Designing an antibody Fv against a ribonuclease P protein

This site asks a binder to handle two kinds of chemistry at once: a small hydrophobic patch where helix meets strand, and a mostly polar C-terminal stretch of amides, charges and exposed backbone. The target is the ribonuclease P protein component from a Bacteroidales bacterium. Every structure and outcome here is computed rather than measured.

Target sequence: MYKFPKSERLCSKIEIAKLFSSKDGFLNYPLSVKFHVNESQSPKVKLVIVSPKKYQRLSISRNRIKRLIREAYRLNSQEIKDFSSGNKINIYFAFSFVSQQMVEFDKINIVVSKSLTRIINELKQRIENNNQIDK

Starting Fv: VH: QVQLLQSGAELVRPGASVTLSCKASGYNFEKGPIHWVKQTPVRGLDWIGAFNPKRNTQASNQKVKGRAILTADKSSSTAYMELRSLTSEDSAVYYCTRLHSFFFEGVWGTGTTVTVSS VL: DVLMTQTPLSLPVSLGGQASISCRSSQSLLDSNGNNLLEWYLQKPGQSPKLLIYKADNLDSGVPDRFSGSGSGTDFTLKISRVETEDLGVYYCFQSFESQRTFGGGTKLEIK

Computed backbone of the complex, before any changes:
């Protein structure tokens, strides 16, 4: 059916380290979100999904939550991909599941969708600020 | 990949004008302002002004207000600075730069030497 | 205008030694988001300036971790833990807090 292609997985050790040290992020419970961007002539959107043992002890539960987040991303990713392409920027982000309660797909889907929209809106605001020459 | 290529050295007389160019490549020129920086041995680096190609607006420092005209040609991705009523105080190296931002790595041009000589 | 005062003007160091450069601004550079809008640049001989540090303490991409920035508000410091020959040149602090951007006067790093 739908694939989560390797080209959309964040694998660079350097970029993952930048991402988790970034001050750019927010909480849309049950997701903690971090993001980072840079320029590219061939822009890509890449994500990493984290399900810490601290919140979900069973590996079956962690694997299920990662699968739900991947599916929600695939269903909601077109706008952020279009934004990346139109602005010629790579967009790297992390979704970390930070709840001791399991949640169903409908909740995950809403939170992923809202989180992606919020990333786009924050990036739009920063593009506008970057164009400021008067303060 | 991202580059700012500046025009060659200028030798001009006092009272004349000079126009310096800065050609951008490797990015969408409209996505951020181009800044201009003056360098002399005595004063070091001194910010001159900036031009926003998206909004077609400029800002400049008060020392060159009215003498510095900052423009751009979007079709050639080239920024321009015209500096009028030149004096020996205007002899300097002039850089164009895209300053570092959340989105963009900083990039500096190669510099243009302007010599004002009577 | 925001006055940016750098000390020292000239800093001789031994290779492998430590260097420390101070920058003081005439007003706070701390914005409402908690960011200090202070940058450090290095200009090597015959080259254009290059960004080292942004927002006071963030290394730019590709800058070695022997460089570090610190400080907040009006008082900022650049440190180099093990000076190498490639670190020689003039260091400038720069503020972008006000529309009228200003540089410090520069600090020349040179080998003893």
């Amino acid at each position: 059916m739908y694939k989560f292609p390797k080209s959309e997985r964040l694998c660079s050790k350097i970029e993952i380290a930048k991402l988790f040290s970034s001050k750019d992020g927010f909480l849309n419970y049950p997701l903690s979100v971090k993001f980072h961007v840079n320029e590219s002539q061939s822009p890509k959107v890449k994500l990493v999904i984290v399900s810490p043992k601290k919140y979900q002890r069973l590996s079956i539960s962690r694997n299920r939550i990662k699968r739900l987040i991947r599916e929600a991303y695939r269903l909601n990713s077109q706008e952020i991909k279009d934004f990346s392409s139109g602005n010629k920027i790579n967009i790297y982000f992390a979704f970390s599941f930070v709840s001791q309660q399991m949640v169903e797909f409908d909740k995950i889907n809403i939170v992923v969708s809202k989180s992606l929209t919020r990333i786009i809106n924050e990036l739009k605001q920063r593009i506008e600020n970057n164009n400021q020459i008067d303060k | 990949q991202v580059q700012l290529l500046q025009s060659g050295a200028e030798l001009v007389r006092p009272g004349a004008s000079v126009t310096l160019s800065c050609k951008a490549s490797g990015y969408n020129f409209e996505k951020g302002p181009i800044h201009w920086v003056k360098q002399t041995p005595v004063r070091g680096l001194d910010w001159i002004g900036a031009f926003n190609p998206k909004r077609n607006t400029q800002a400049s420092n008060q020392k060159v207000k009215g003498r510095a005209i900052l423009t751009a040609d979007k079709s050639s991705s080239t920024a321009y600075m015209e500096l009028r009523s030149l004096t020996s105080e205007d002899s300097a190296v002039y850089y164009c730069t895209r300053l570092h931002s959340f989105f963009f790595e900083g990039v500096w041009g190669t510099g243009t030497t302007v010599t004002v000589s009577s | 205008d925001v006055l940016m005062t750098q000390t020292p003007l000239s800093l001789p160091v031994s290779l492998g030694g430590q260097a420390s450069i101070s920058c003081r601004s005439s007003q706070s550079l701390l914005d409402s988001n908690g960011n200090n809008l202070l940058e450090w640049y290095l200009q090597k001989p015959g080259q254009s300036p290059k960004l080292l540090i942004y927002k006071a303490d963030n290394l730019d991409s590709g800058v070695p971790d022997r460089f570090s920035g610190s400080g907040s508000g009006t008082d900022f410091t650049l440190k180099i833990s093990r000076v190498e020959t490639e670190d020689l040149g003039v260091y400038y602090c720069f503020q972008s807090f006000e529309s009228q951007r200003t540089f410090g006067g520069g600090t020349k790093l040179e080998i003893k």

Numbering runs sequentially along each chain, not by an antibody scheme. Binder residues are marked heavy or light. In the starting model, which is the first lead, heavy CDR3 covers the patch, while heavy CDR1, heavy CDR2 and light CDR3 gather around the target's tail, Asn130 to Lys135.

Design 1. Heavy Tyr27→Phe honestly looks like a wash in the prediction. The tyrosine only grazes target Glu39 and Gln41, and phenylalanine still brushes Glu39, so the hydroxyl seems dispensable. Elsewhere, light Asp57 and Asn58 pick up target Lys23, while heavy Lys31 loses its backbone hydrogen bond to target Asn130. The change is not kept.

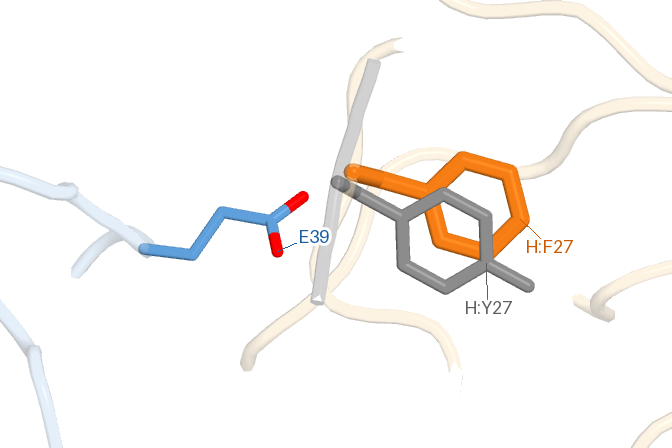
Heavy Tyr27→Phe beside target Glu39, with the old binder laid onto the new pose, the old side chain gray, the new one orange and the target blue. Only one of the repeated predictions is pictured each time, with dashes for its possible hydrogen bonds; the text counts only contacts that most of the models share.

Design 2. With heavy Ala50→Gly/Arg55→Tyr/Phe102→Thr/Phe103→His, predicted engagement with the target fades sharply. In the current lead, the alanine rests on target Ile133, the arginine pairs with target Glu128, and the phenylalanines cover the patch around target Val37 and Leu123. The variant cannot be placed reliably. Giving up both hydrophobic surface and a salt bridge is a plausible cause, but no single change can be blamed.

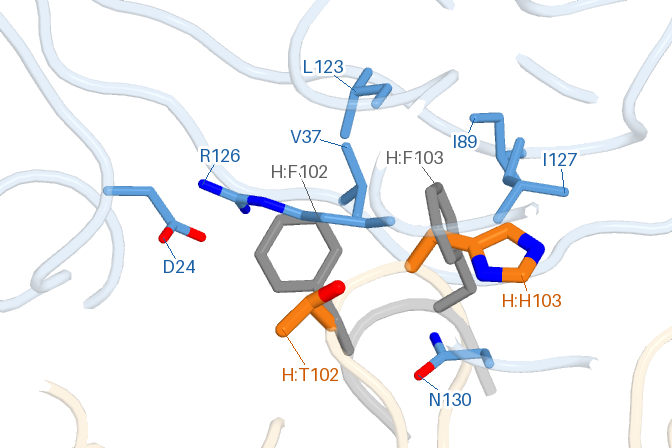
Heavy Phe102→Thr/Phe103→His with target Asp24, Val37, Ile89, Leu123, Arg126, Ile127 and Asn130.

Design 3. If the binder is given light Phe97→Leu, it is expected to bind no differently. Either side chain only skims target Lys135, which suggests the ring does little at the interface. The backbone bond from heavy Lys31 to target Asn130 drops out again, and the current lead stands.

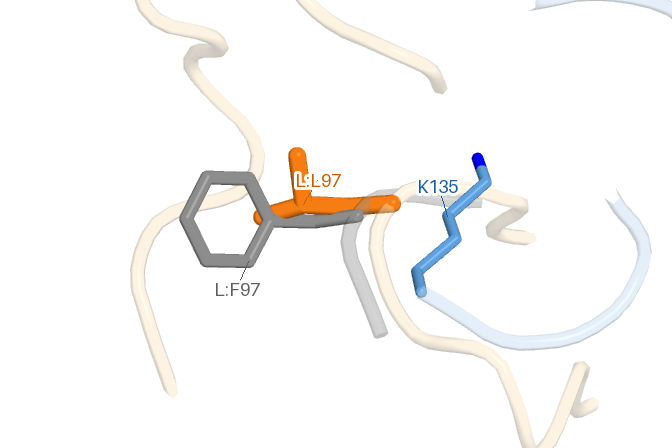
Light Phe97→Leu next to target Lys135.

Design 4. Carrying heavy Phe103→Trp, the binder is predicted to bind much as before. The indole keeps the phenyl ring's contacts with target Val37, Ile89, Leu123, Arg126 and Ile127, and also reaches Asn38. The patch apparently has room for a larger ring without rewarding it, so the change is set aside.

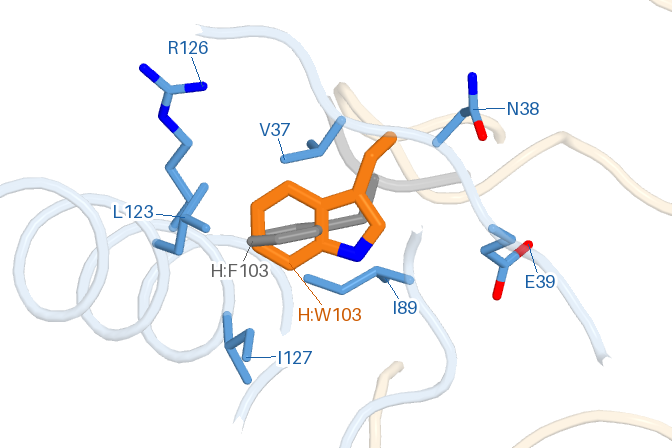
Heavy Phe103→Trp among target Val37, Asn38, Glu39, Ile89, Leu123, Arg126 and Ile127.

Design 5. When heavy Arg98→Lys is applied, modelled binding weakens. The arginine forms a salt bridge with target Glu39, whereas the lysine variant has no dependable pose. Since the charge is conserved, I suspect the guanidinium's reach and hydrogen-bonding geometry matter, either to that bridge or to the base of heavy CDR3.

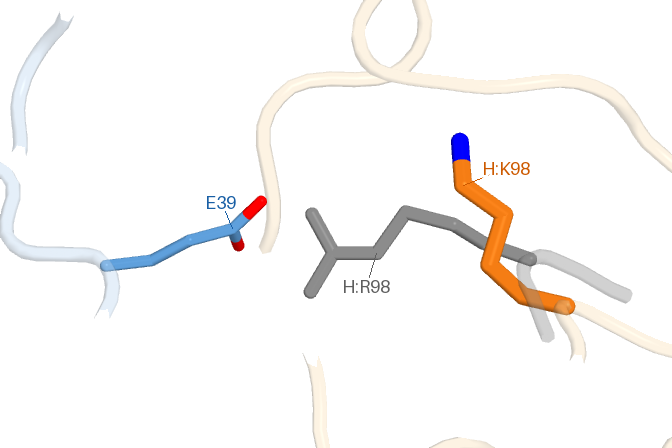
Heavy Arg98→Lys with target Glu39.

Design 6. The heavy Tyr27→Ser mutant looks like a step backward in the calculation. The tyrosine's marginal contacts with target Glu39 and Gln41 hardly explain this, and the new complex is too uncertain to read. Because phenylalanine is tolerated here, the ring may be supporting the shape of heavy CDR1.

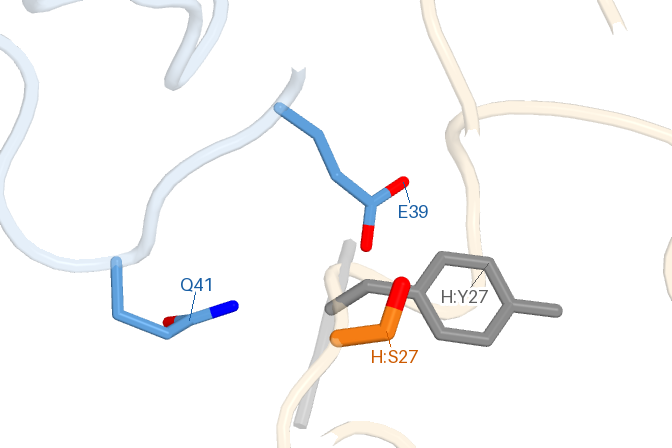
Heavy Tyr27→Ser near target Glu39 and Gln41.

Design 7. The light Arg101→Pro variant's engagement with the target is predicted to fade. The arginine hydrogen-bonds to the backbone of target Ile133, despite lying near the like charge of target Lys135. No trustworthy pose emerges with proline, which cannot donate that bond and may also distort the loop.

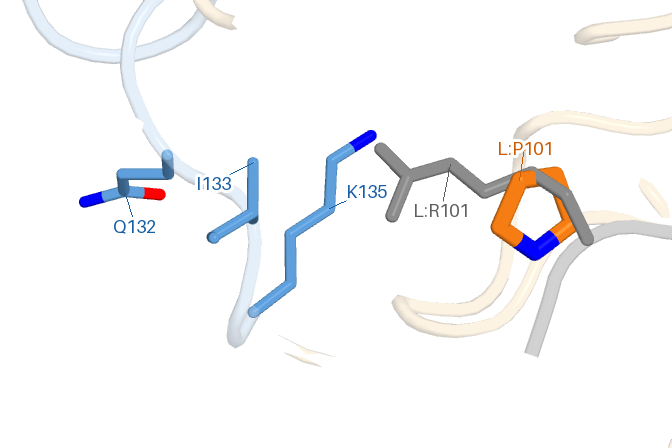
Light Arg101→Pro alongside target Gln132, Ile133 and Lys135.

Design 8. Given heavy Gly32→Ile/Arg98→Ile and light Ser99→Tyr/Arg101→Tyr, the binder is expected to bind far worse. The glycine lies just against target Asn130 and Asn131, the heavy arginine pairs with target Glu39, and the two light residues hold the target backbone at Lys135 and Ile133. The variant's placement is unresolved. Losing both arginines could account for much of this, though the added bulk may contribute.

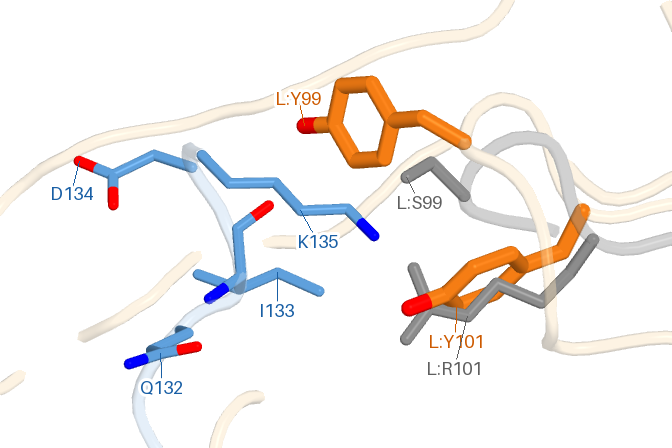
Light Ser99→Tyr/Arg101→Tyr with target Gln132, Ile133, Asp134 and Lys135.

Design 9. With heavy Gly26→Arg, the modelled binder takes to the target as before. The hydrogen bond to target Gln41 uses this residue's backbone, so it survives, and the new side chain finds no partner. Heavy Lys31 again releases target Asn130. The starting design remains the current lead.

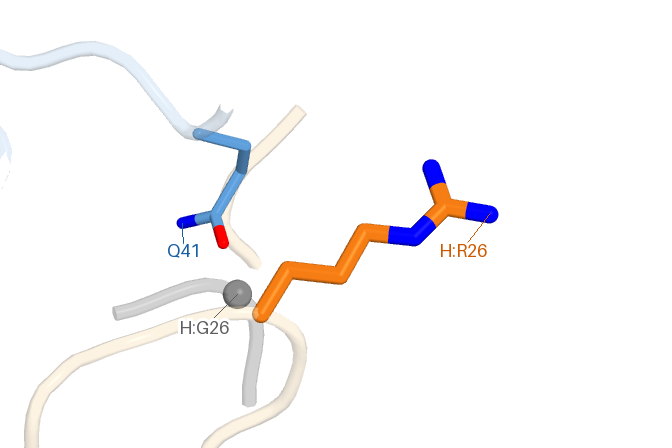
Heavy Gly26→Arg beside target Gln41.

Design 10. When heavy Pro33→Ser/Asn52→Phe/Phe104→Lys and light Phe97→Asp are applied, predicted binding weakens greatly. The original heavy residues respectively lean on target Ile133, bond to the backbone of target Asn131, and lie against target Glu39 and Asn130; the light residue is peripheral. Several holds on the tail probably go together, but without a credible new pose I cannot say which.

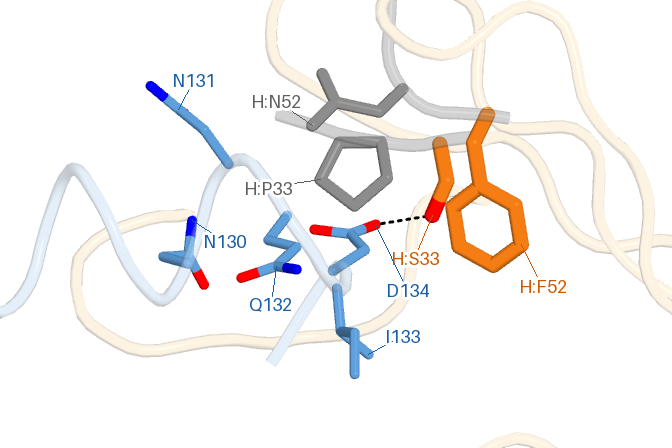
Heavy Pro33→Ser/Asn52→Phe with target Asn130 through Asp134.

Design 11. Heavy Phe103→Ile looks like an improvement in the prediction and becomes the current lead. Isoleucine touches the same target residues as the ring: Val37, Ile89, Leu123, Arg126 and Ile127. The differences lie nearby. Heavy Pro33 now meets target Asn130, and heavy Asn52 and Arg55 gain a hydrogen bond and packing, respectively, with target Asn131, while heavy Lys31 and Ser101 lose their bonds to target Asn130. Given the neutral result with tryptophan, a compact branched side chain may let the surrounding loops settle better.

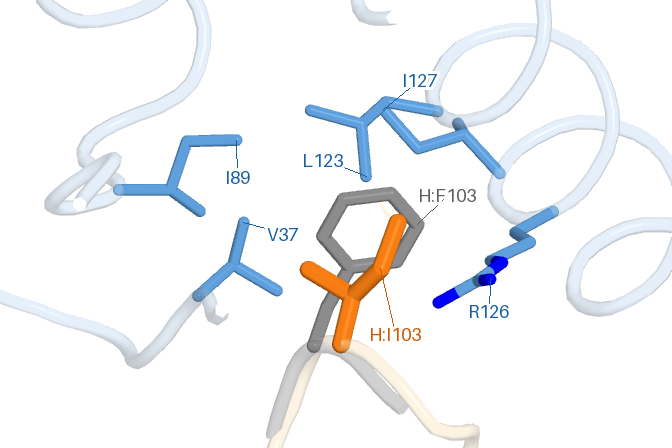
Heavy Phe103→Ile among target Val37, Ile89, Leu123, Arg126 and Ile127.

Design 12. The heavy Gly106→Ala variant's computed engagement fades, so glycine stays. Neither residue makes a consistent contact with the target. Yet heavy Asn52 loses a hydrogen bond to target Asn131, and light Asp57 and Asn58 come away from target Lys23. The effect is presumably indirect, perhaps because heavy CDR3 needs glycine's backbone freedom.

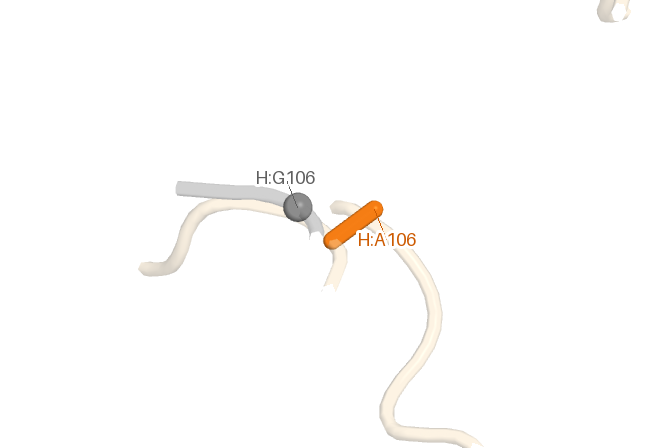
Heavy Gly106→Ala, with no target residue close enough to be drawn.

Design 13. If the binder is given heavy Asn52→Ser/Asn56→Asp/Phe102→Leu and light Ser99→Thr, it is expected to bind better, and all four changes enter the current lead. Serine keeps a hydrogen bond to target Asn131 but gives up the one to its backbone. Leucine lies on target Arg126 as phenylalanine does, threonine preserves the contacts with target Asp134 and Lys135, and heavy position 56 has no steady partner either way. Heavy Lys31 and Pro33 gain contacts with target Asn131, and heavy Lys54 with target Ile127; heavy Ile103 leaves target Val37, and light Asp57 and Asn58 leave target Lys23. The fit around the helix end may improve, but the credit belongs to the set.

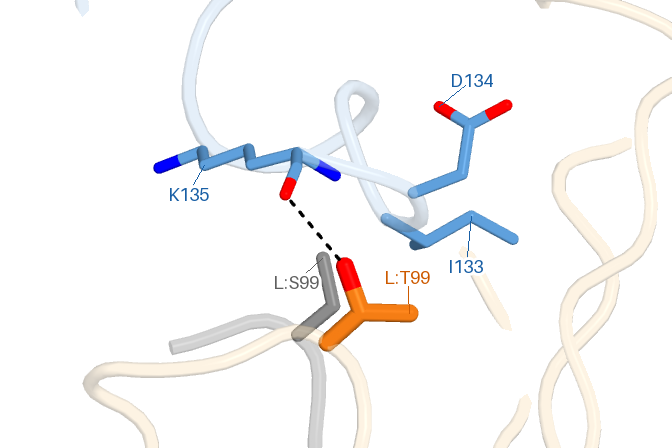
Light Ser99→Thr with target Ile133, Asp134 and Lys135.

Design 14. Carrying heavy Pro33→Ala, the binder is predicted to bind less readily. The proline ring nestles against target Asn130, Asn131 and Ile133, which alanine scarcely reaches. Heavy Lys54 and Ala59 also lose packing, and new contacts from heavy Ser52 and Phe104 apparently fail to compensate. Proline is retained, and probably supplies both surface and rigidity.

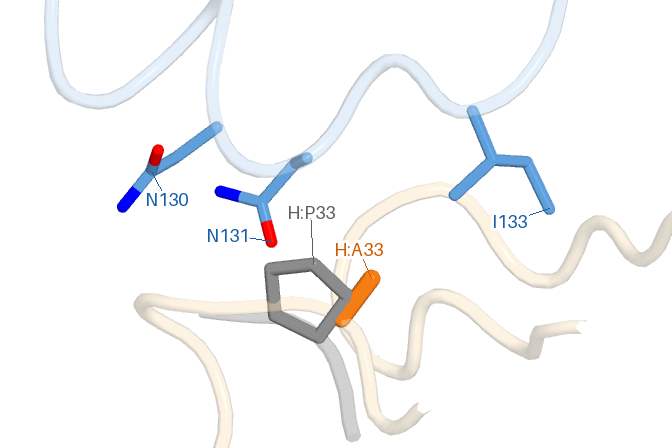
Heavy Pro33→Ala facing target Asn130, Asn131 and Ile133.

Design 15. When heavy Lys31→Val is applied, modelled binding strengthens, making this the current lead. The lysine's backbone bonds to target Asn131; the valine's bonds to both Asn130 and Asn131. Heavy Gln1, Asn28 and Glu30 add hydrogen bonds to target Gln41, Asn87 and Asn131 respectively, although heavy Pro33, Lys54 and Ala59 shed some packing. A beta-branched residue may favor a loop shape that presents its main chain to the target's amides.

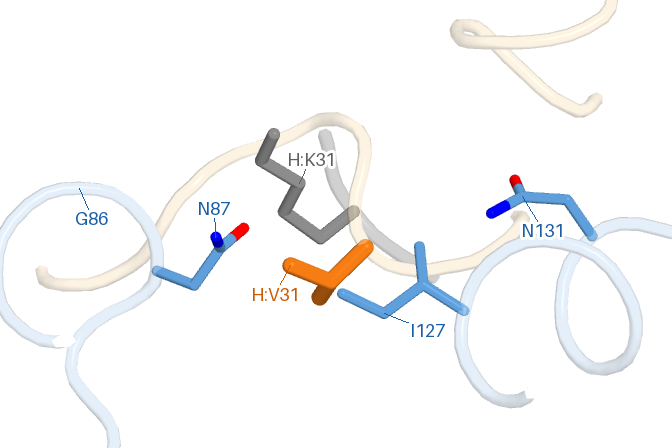
Heavy Lys31→Val near target Gly86, Asn87, Ile127 and Asn131.

Design 16. Heavy Pro33→Ser/Ser52→Thr with light Thr99→Trp/Arg101→Val honestly looks like a long step backward in the prediction. Heavy Ser33 only grazes the surface that proline covers, while heavy Thr52 keeps its packing and shifts its hydrogen bond to the backbone of target Asn131. Light Trp99 touches target Asp134 and Lys135 but lacks threonine's backbone bond, and light Val101 loses the arginine's hold on target Ile133. The bonds just gained by heavy Gln1, Asn28 and Glu30 also vanish. A looser grip on the tail is the likely cause, and none of these changes is kept.

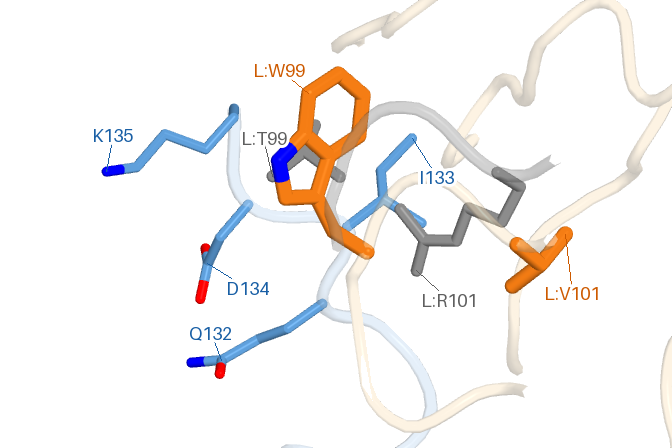
Light Thr99→Trp/Arg101→Val with target Gln132, Ile133, Asp134 and Lys135.

The best overall is design 15, which has a confidently modelled interface and is predicted to bind far better than the start. It carries heavy Lys31→Val/Asn52→Ser/Asn56→Asp/Phe102→Leu/Phe103→Ile and light Ser99→Thr.

Final Fv: VH: QVQLLQSGAELVRPGASVTLSCKASGYNFEVGPIHWVKQTPVRGLDWIGAFSPKRDTQASNQKVKGRAILTADKSSSTAYMELRSLTSEDSAVYYCTRLHSLIFEGVWGTGTTVTVSS VL: DVLMTQTPLSLPVSLGGQASISCRSSQSLLDSNGNNLLEWYLQKPGQSPKLLIYKADNLDSGVPDRFSGSGSGTDFTLKISRVETEDLGVYYCFQSFETQRTFGGGTKLEIK

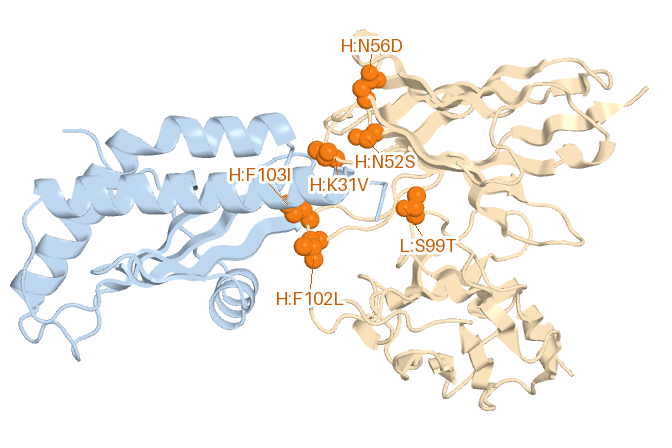
The whole final complex, with the target pale blue, the binder pale orange and the side chains that differ from the start as orange spheres.

At the patch around target Val37 and Arg126, the predictions favor hydrophobic side chains of moderate size. Isoleucine is preferred to phenylalanine at heavy 103, where tryptophan adds nothing. Leucine fits at heavy 102, though it is only tested in combination, and heavy Phe104 covers target Ile89 and Ile127. Flanking the patch, the favored model pairs target Glu39 with heavy Arg98, for which lysine is no substitute, and target Glu128 with heavy Lys54 and Arg55.

Along the tail, the predictions favor close packing and hydrogen bonds involving main chain: valine at heavy 31, proline at heavy 33 and arginine at light 101. Small hydroxyl side chains, serine at heavy 52 and threonine at light 99, also appear suitable, on the weaker evidence of grouped changes. The things to avoid are making the patch-facing residues polar, replacing the tail's hydrogen-bond partners with bulky aromatics, and removing the ring at heavy 27 or the glycine at heavy 106, both of which seem to matter with little or no target contact.